The target is a MarR family transcriptional regulator from Exiguobacterium.

Target sequence: MTETNTNRAREMMQSFWRVQRVLIRLMHQTAQQNDLTLPQLHGLMMLNEQGAITQKELVQRTRMPKSTLSQSLDGLVEKGLIRRDINPDNRREVVLTIDQSGKRLIEEIERQEEGTEYQLNQILSRLDEDTYHHMITAHQHIADGLNEGLTDCEGVFRHD

Starting minibinder sequence: GLKEEVEEIIKELKELVESGEDKAKAFELSFKGFEKAEAWMHQLTEDYLKKGSKADLKEYRRKINEAVKAYEELSDLHIELLK

Backbone model:
């Protein structure tokens, strides 16, 4: 217990921060290569996965400042990458739908060798299956445990 | 503004990391630095997006890259604190 190797929490946090530092750089570079802001790229990717989603749901899921997300979505509509419609079942709701041009752009981005997803896939493909599986399982355990702790300490944490 | 706030935080954080003193203050300052750098990037993005077709993409890229570099420096300093 006298060695820094027994302090796994610090070691884990260092590892996450080292990955996060590089991911932030790569994600901004990917957005810039495609004439997008990073919030715009994130919004486009989320819509590609969901097909259609309300703007309220997208705000909740991204935890992005509402003004930043709203302006990012306006830009995506202006570029013709997404559509914004009134929900026919609830006229107070705005529904966002990815356009075919938006889908094609995401597919192009996924194939860009300098892009975040391509680079991650190249790195991950070098891991043997057991190493990759254990890594993902460990991340799931960490996320679940920390989220449970946040629920127990709800009054201590604030939403931004 | 936000750029100057981040730069001041980085300067103070460097001093605390180098001295090794007051680690609790250094951690608190590093998290404040991340919050301010994220706010800076959001502000730059909002300012750029408000201009629509009149926006200067080259200037936006330059400014956002400055903010990203500051974020990376904060990250490096934070990693040092974790050692």
């Amino acid at each position: 217990m006298t060695e820094t190797n027994t302090n796994r929490a610090r070691e884990m946090m260092q590892s996450f921060w080292r990955v996060q530092r590089v991911l932030i750089r790569l994600m901004h570079q990917t957005a810039q290569q495609n004439d997008l802001t990073l919030p715009q790229l994130h919004g486009l990717m989320m819509l590609n996965e969901q097909g259609a989603i309300t703007q309220k749901e997208l705000v909740q899921r991204t935890r992005m400042p509402k003004s930043t997300l709203s302006q990012s979505l306006d830009g995506l509509v202006e570029k013709g990458l997404i559509r914004r419609d009134i929900n026919p079942d609830n006229r107070r709701e705005v529904v966002l739908t990815i356009d075919q041009s938006g889908k094609r752009l995401i597919e192009e981005i996924e194939r860009q060798e300098e892009g975040t997803e391509y680079q991650l896939n190249q790195i991950l493909s070098r891991l043997d299956e057991d190493t990759y599986h254990h890594m993902i399982t460990a991340h799931q355990h960490i996320a679940d445990g920390l989220n449970e702790g946040l629920t127990d300490c709800e009054g201590v944490f604030r939403h931004d | 503004g936000l750029k100057e706030e981040v730069e001041e935080i980085i300067k103070e954080l460097k001093e605390l990391v180098e001295s090794g003193e007051d680690k609790a203050k250094a951690f608190e300052l590093s998290f404040k630095g991340f919050e301010k750098a994220e706010a800076w990037m959001h502000q730059l993005t909002e300012d750029y997006l408000k201009k629509g077709s009149k926006a200067d993409l080259k200037e936006y890229r330059r400014k956002i890259n400055e903010a990203v570099k500051a974020y990376e420096e904060l990250s490096d300093l934070h990693i040092e604190l974790l050692k």

All structures and binding outcomes here are computed, not measured, and may be mistaken.

Trial 1 assesses K50Q, in the binder's second helix; the variant is predicted to bind about as strongly as the starting design. Lys50 rests against the target's Gln71, whereas glutamine only grazes it, so neither that contact nor the positive charge seems to count for much. The starting design remains the parent sequence, meaning the best design so far, on which each new trial is built.

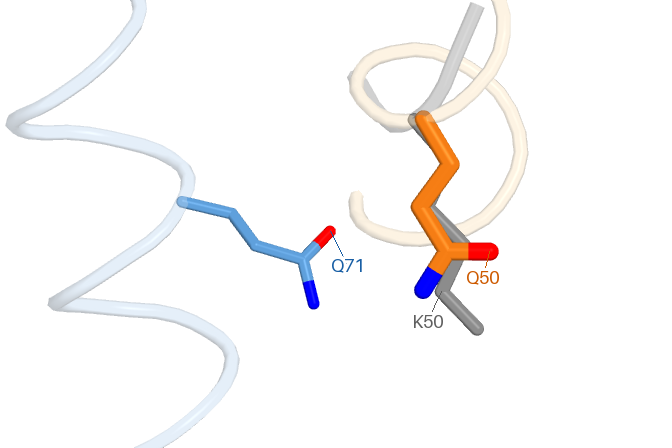
K50Q beside target Gln71, with the old side chain in gray, the new one in orange and the target in blue. These views use one predicted model apiece and draw its polar contacts as dashes; the description keeps to bonds found in a majority of the models.

The bottom line on K23D with D76W, in trial 2, is far poorer predicted binding. Lys23, in the second helix, has no lasting contact with the target, while Asp76, in the third, forms a salt bridge with target Arg21. The variant cannot be placed reliably on the target. Trading a charge pair for a bulky indole is the likelier cause, though the paired edits cannot be separated. Both are dropped.

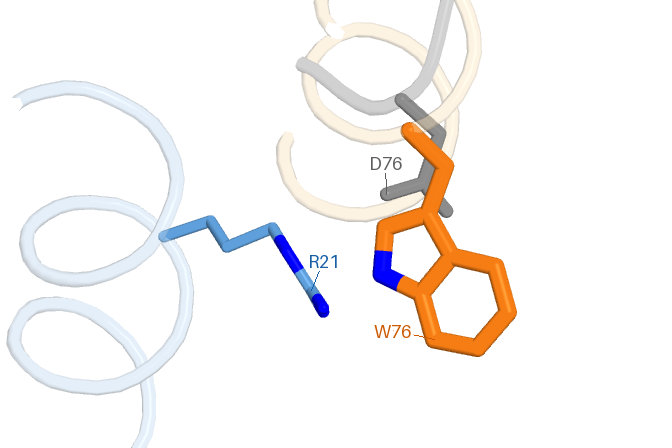
D76W shown with the target's Arg21.

With R61L, the third-helix edit of trial 3, the modelled complex weakens greatly. Arg61 lies along target Gln32, hydrogen-bonds to its backbone and pairs with Asp35 in a target loop. Leucine can supply neither polar interaction, and no dependable binding arrangement emerges. This patch appears to suit a long, positive side chain over a hydrophobic one, and Arg61 stays.

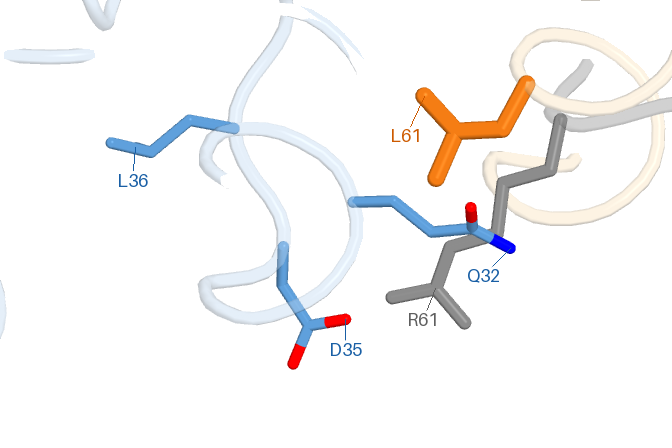
R61L with target residues Gln32, Asp35 and Leu36.

In trial 4, variant N65D behaves in the prediction as a binder equivalent to the parent sequence. Asn65, on the third helix, hydrogen-bonds to target Gln32; aspartate instead forms a salt bridge with target Arg25. One polar interaction seems to pay for the other, so a new salt bridge need not be a net gain. The edit is not kept.

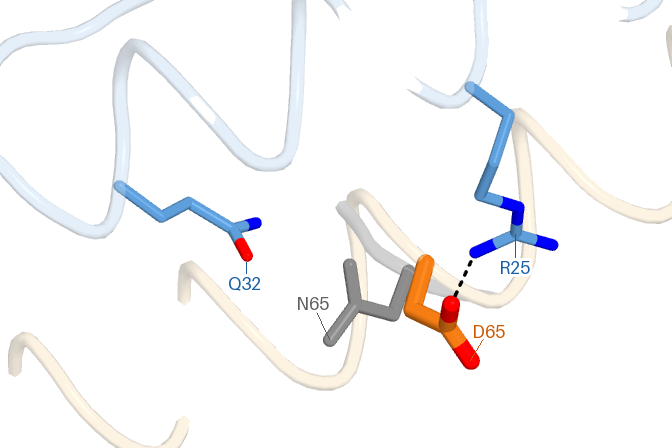
N65D with the target's Arg25 and Gln32.

In trial 5, the computed effect of E72Q plus I79Q on binding is a large reduction. Both sit on the third helix, where Glu72 touches target Arg21 and pairs with Arg25, and Ile79 lies against target Trp17 and Arg18. Glutamine removes the charge at the first site and makes the second more polar. Either could be costly, but the variant's position is too uncertain to show new contacts, and neither edit goes forward.

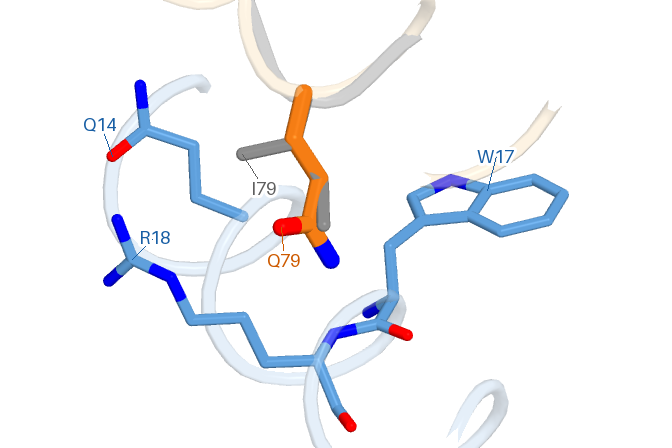
I79Q, with the variant laid onto the pose of the parent sequence, near target Gln14, Trp17 and Arg18.

With L57K, in trial 6, the predicted association with the target seems to improve. Leu57, early in the third helix, hardly reaches target Asp35, while lysine settles against it and forms a salt bridge. The gain plausibly comes from giving this acid another positive partner alongside the binder's Arg61. L57K joins the parent sequence.

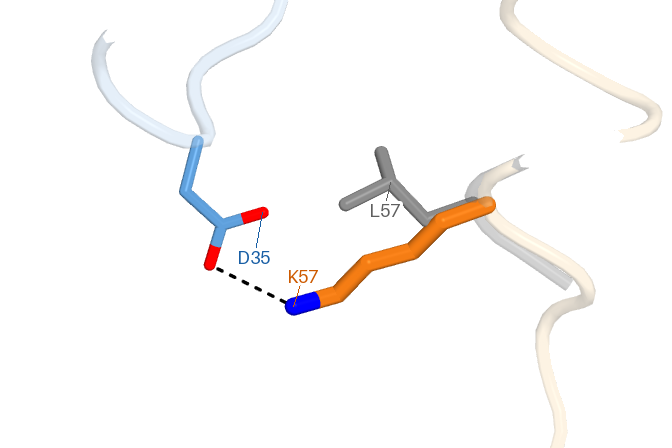
L57K next to the target's Asp35.

Trial 7 assesses L49R, in the second helix; the variant is expected to bind far less strongly than the parent sequence. Leu49 fits among the target's Thr37, Gln71 and Ser72, and with arginine there the binder finds no convincing placement. Although these neighbors are polar, they offer carbon surfaces for packing, and a long, charged side chain may be hard to accommodate among them. Leu49 is retained.

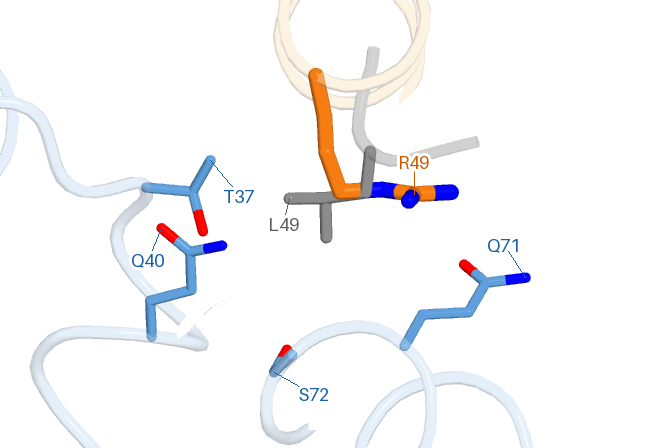
L49R among target Thr37, Gln40, Gln71 and Ser72.

For H42Y, in trial 8, the bottom line is improved binding in the prediction. In the parent sequence, His42 of the second helix contacts Met64 and Pro65 in a target loop. Tyrosine keeps these contacts and also reaches target Pro39 and Thr68. Aromatic rings pack well against proline, and the larger ring probably covers this surface more fully. H42Y is carried forward with L57K.

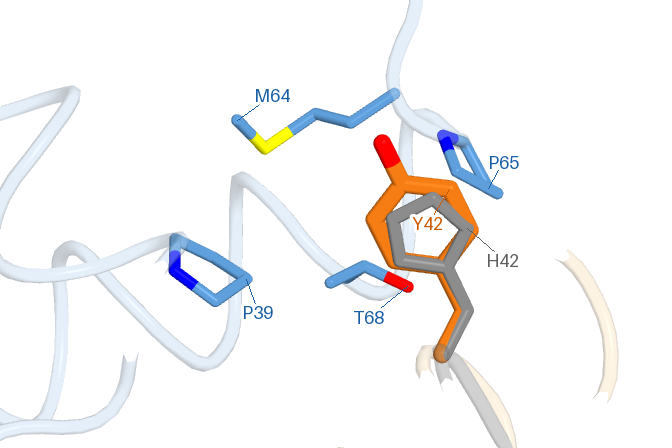
H42Y with the target's Pro39, Met64, Pro65 and Thr68.

With Y42T and E72D together, in trial 9, the computed complex weakens sharply, and its geometry is too doubtful to read contacts from. Threonine is probably too small to span the patch that Tyr42 covers. Aspartate keeps the charge of Glu72 but is one carbon shorter, which may strain the salt bridge to target Arg25. The loss cannot be assigned to either edit alone, and both are discarded.

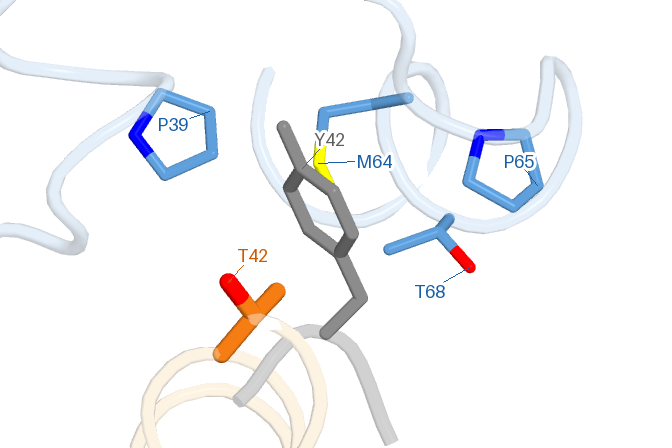
Y42T with target Pro39, Met64, Pro65 and Thr68.

In trial 10, variant E72R is modelled as a weaker binder than the parent sequence. Glu72 lies against target Arg21 and Arg25 and pairs with the latter. Arginine still touches both and even hydrogen-bonds to the backbone of Arg21, but it brings a positive charge close to theirs. Repulsion in place of a salt bridge likely outweighs the new bond, so Glu72 stays.

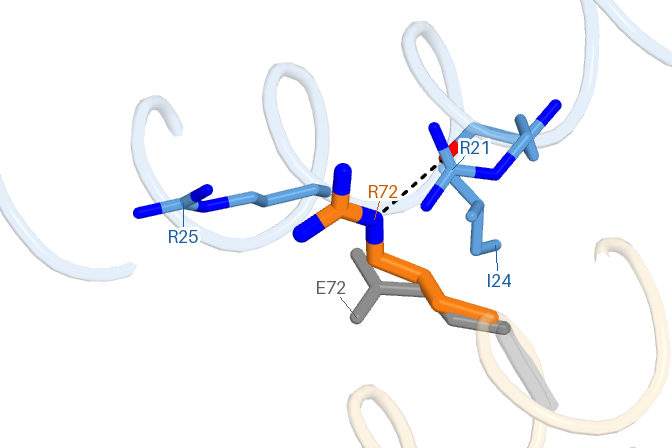
E72R near the target's Arg21, Ile24 and Arg25.

In trial 11, the predicted effect of K69T with S75V on binding is an improvement. Both edits lie on the third helix. Lys69 only brushes target Arg25, whereas threonine hydrogen-bonds to it and takes a positive charge out of its neighborhood. Ser75 contacts target Arg21, and valine extends that packing to Trp17. The binder's Glu72 loses its packing against Arg25 but keeps the salt bridge. Either edit or both may account for the gain, and both enter the parent sequence.

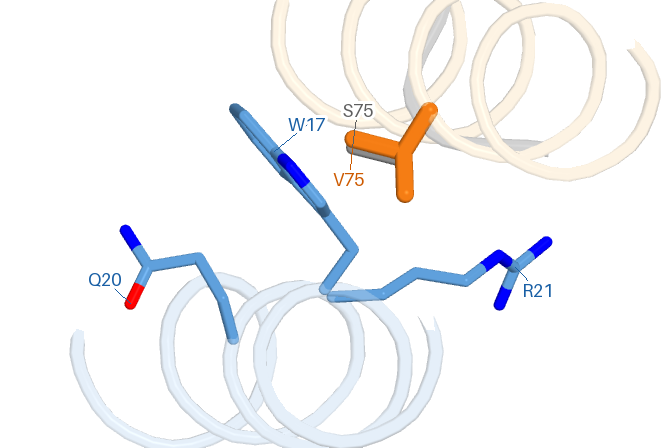
S75V with target Trp17, Gln20 and Arg21.

With E21K and V75T, in trial 12, the modelled association seems to hold. Binder position 21 is in a loop and makes no persistent target contact with either side chain. Threonine, branched like valine, preserves the packing against target Trp17 and Arg21, which suggests that shape matters more than strict hydrophobicity at position 75. Elsewhere, binder Tyr71 gains a hydrogen bond to target Gln20, and binder Lys23 comes near the similarly charged target Arg10. Neither edit is adopted.

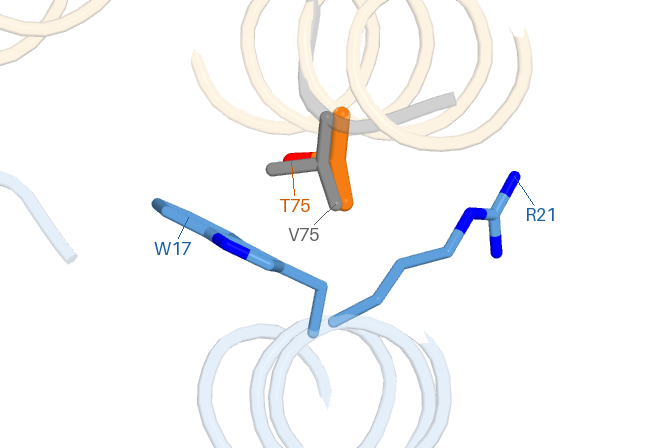
V75T beside the target's Trp17 and Arg21.

Trial 13 assesses K50R; the variant is predicted to bind about as strongly as the parent sequence. Arginine keeps the charge of Lys50 but makes only glancing contact with target Gln71. As with glutamine earlier, loosening this contact has little apparent cost, which marks the position as tolerant. The parent sequence keeps its lysine.

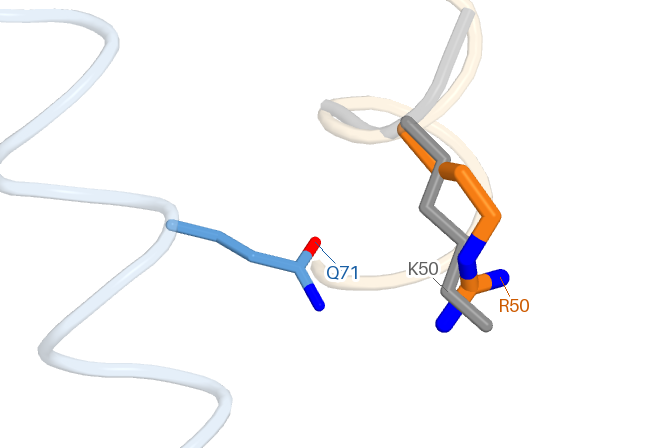
K50R shown with target Gln71.

The bottom line on E46R, in trial 14, is that computed binding is essentially unaffected. Glu46, on the second helix, hydrogen-bonds to target Ser67 and Thr68, including the Thr68 backbone, and lies against both and Gln71. Arginine retains the packing and hydrogen bonding to Thr68. Meanwhile, binder Lys57 packs against target Asp35, and binder Lys23 approaches target Arg10. The uncharged patch facing position 46 appears to accept a long polar side chain of either charge. Glu46 remains.

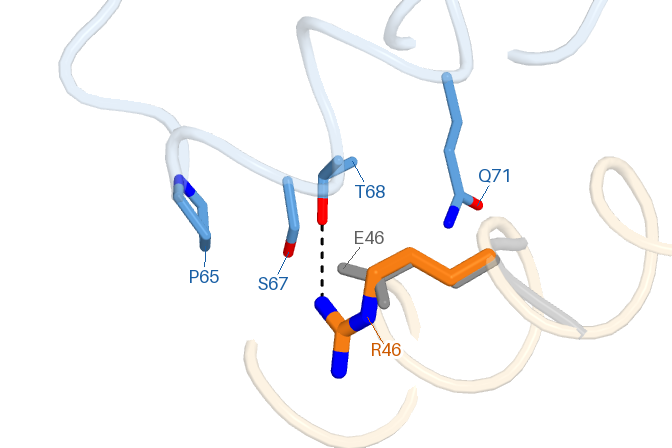
E46R with the target's Pro65, Ser67, Thr68 and Gln71.

After L81M, in trial 15, the complex is predicted to stay about as stable as before. Leu81, near the end of the third helix, hydrogen-bonds to target Arg10 through its backbone, while methionine has no consistent target contact. That peripheral bond apparently contributes little, and the parent sequence is unchanged.

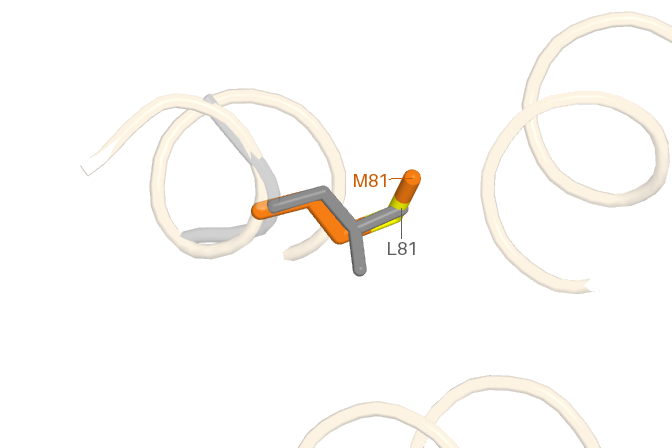
L81M, with no target residue close enough to be drawn.

In trial 16, the variant carrying L49A and Y71L behaves as a poorer binder in the prediction. Alanine at position 49 still touches target Gln71 but loses Thr37 and Ser72. Leucine at binder position 71, on the third helix, keeps the contact that tyrosine makes with target Ile24. In addition, binder Tyr42 loses target Pro39, and binder Lys23 nears target Arg10. Thinner packing along the second helix is a reasonable explanation, though Y71L may contribute. Both edits are set aside.

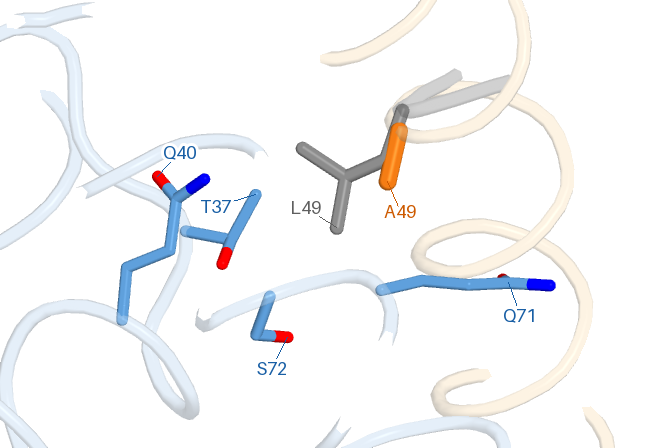
L49A among the target's Thr37, Gln40, Gln71 and Ser72.

In trial 17, the expected effect of R61K with T69D on binding is neutral. Lys61 still lies against target Gln32 but lacks arginine's bond to its backbone and the salt bridge to Asp35. Asp69 replaces threonine's hydrogen bond to target Arg25 with a salt bridge, and binder Lys23 again sits near target Arg10. A gain may offset a loss, or both edits may be mild, especially with binder Lys57 available to Asp35. Neither is carried forward.

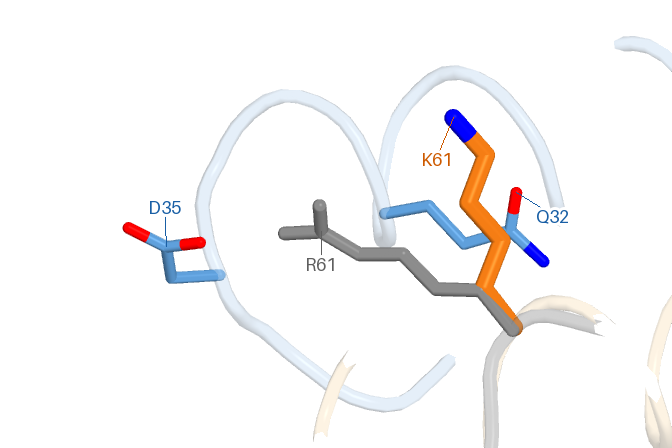
R61K with target Gln32 and Asp35.

With E72Y, in trial 18, the predicted association seems to deteriorate. Tyrosine lies against target Arg21 and Arg25 but cannot form the salt bridge of Glu72. Binder Thr69 also loses its hydrogen bond to Arg25, and binder Asp76 its packing against Arg21. New packing and hydrogen bonding between binder Tyr71 and target Gln20 apparently do not compensate. Taken with E72R, this suggests that position 72 needs negative charge as well as contact, and glutamate is kept.

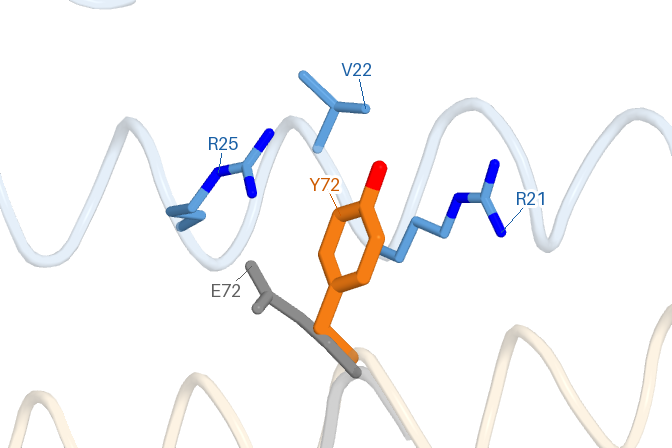
E72Y near the target's Arg21, Val22 and Arg25.

The best design overall is the parent sequence established in trial 11. It carries H42Y, L57K, K69T and S75V, has a confidently modelled interface, and is predicted to bind far better than the starting design.

Final sequence: GLKEEVEEIIKELKELVESGEDKAKAFELSFKGFEKAEAWMYQLTEDYLKKGSKADKKEYRRKINEAVTAYEELVDLHIELLK

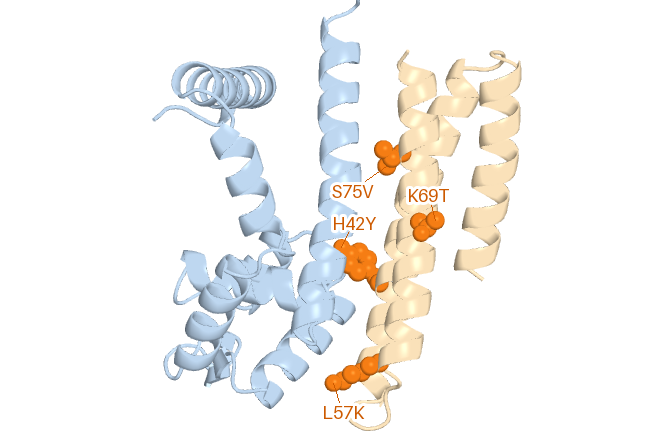
The whole final complex, with the target in pale blue, the binder in pale orange and the side chains that differ from the start as orange spheres.

Against this target, the predictions favor a third helix whose charges complement the surface it crosses. Binder Glu72 and Asp76 pair with the target's Arg25 and Arg21, respectively, with the clearest evidence for glutamate at 72. Near target Asp35, the preference reverses to long, positive side chains at binder positions 57 and 61. Paired edits support a small hydrogen-bonding or acidic residue at 69 and a compact, branched one at 75. Binder Val75 joins Phe34, His78 and Ile79 around target Trp17, though their separate contributions are untested.

On the second helix, the predictions favor close packing: tyrosine at 42 over the target's Pro39, Met64 and Pro65, and leucine at 49 against its Thr37, Gln71 and Ser72. Binder positions 46, 50, 65 and 81 tolerate the substitutions tried. The choices to avoid are a positive or aromatic residue at 72, leucine at 61 and arginine at 49. Less certainly, because they come only in paired edits, the predictions also disfavor shrinking positions 42 or 49, shortening Glu72, and replacing Asp76 with a bulky ring or Ile79 with a polar side chain.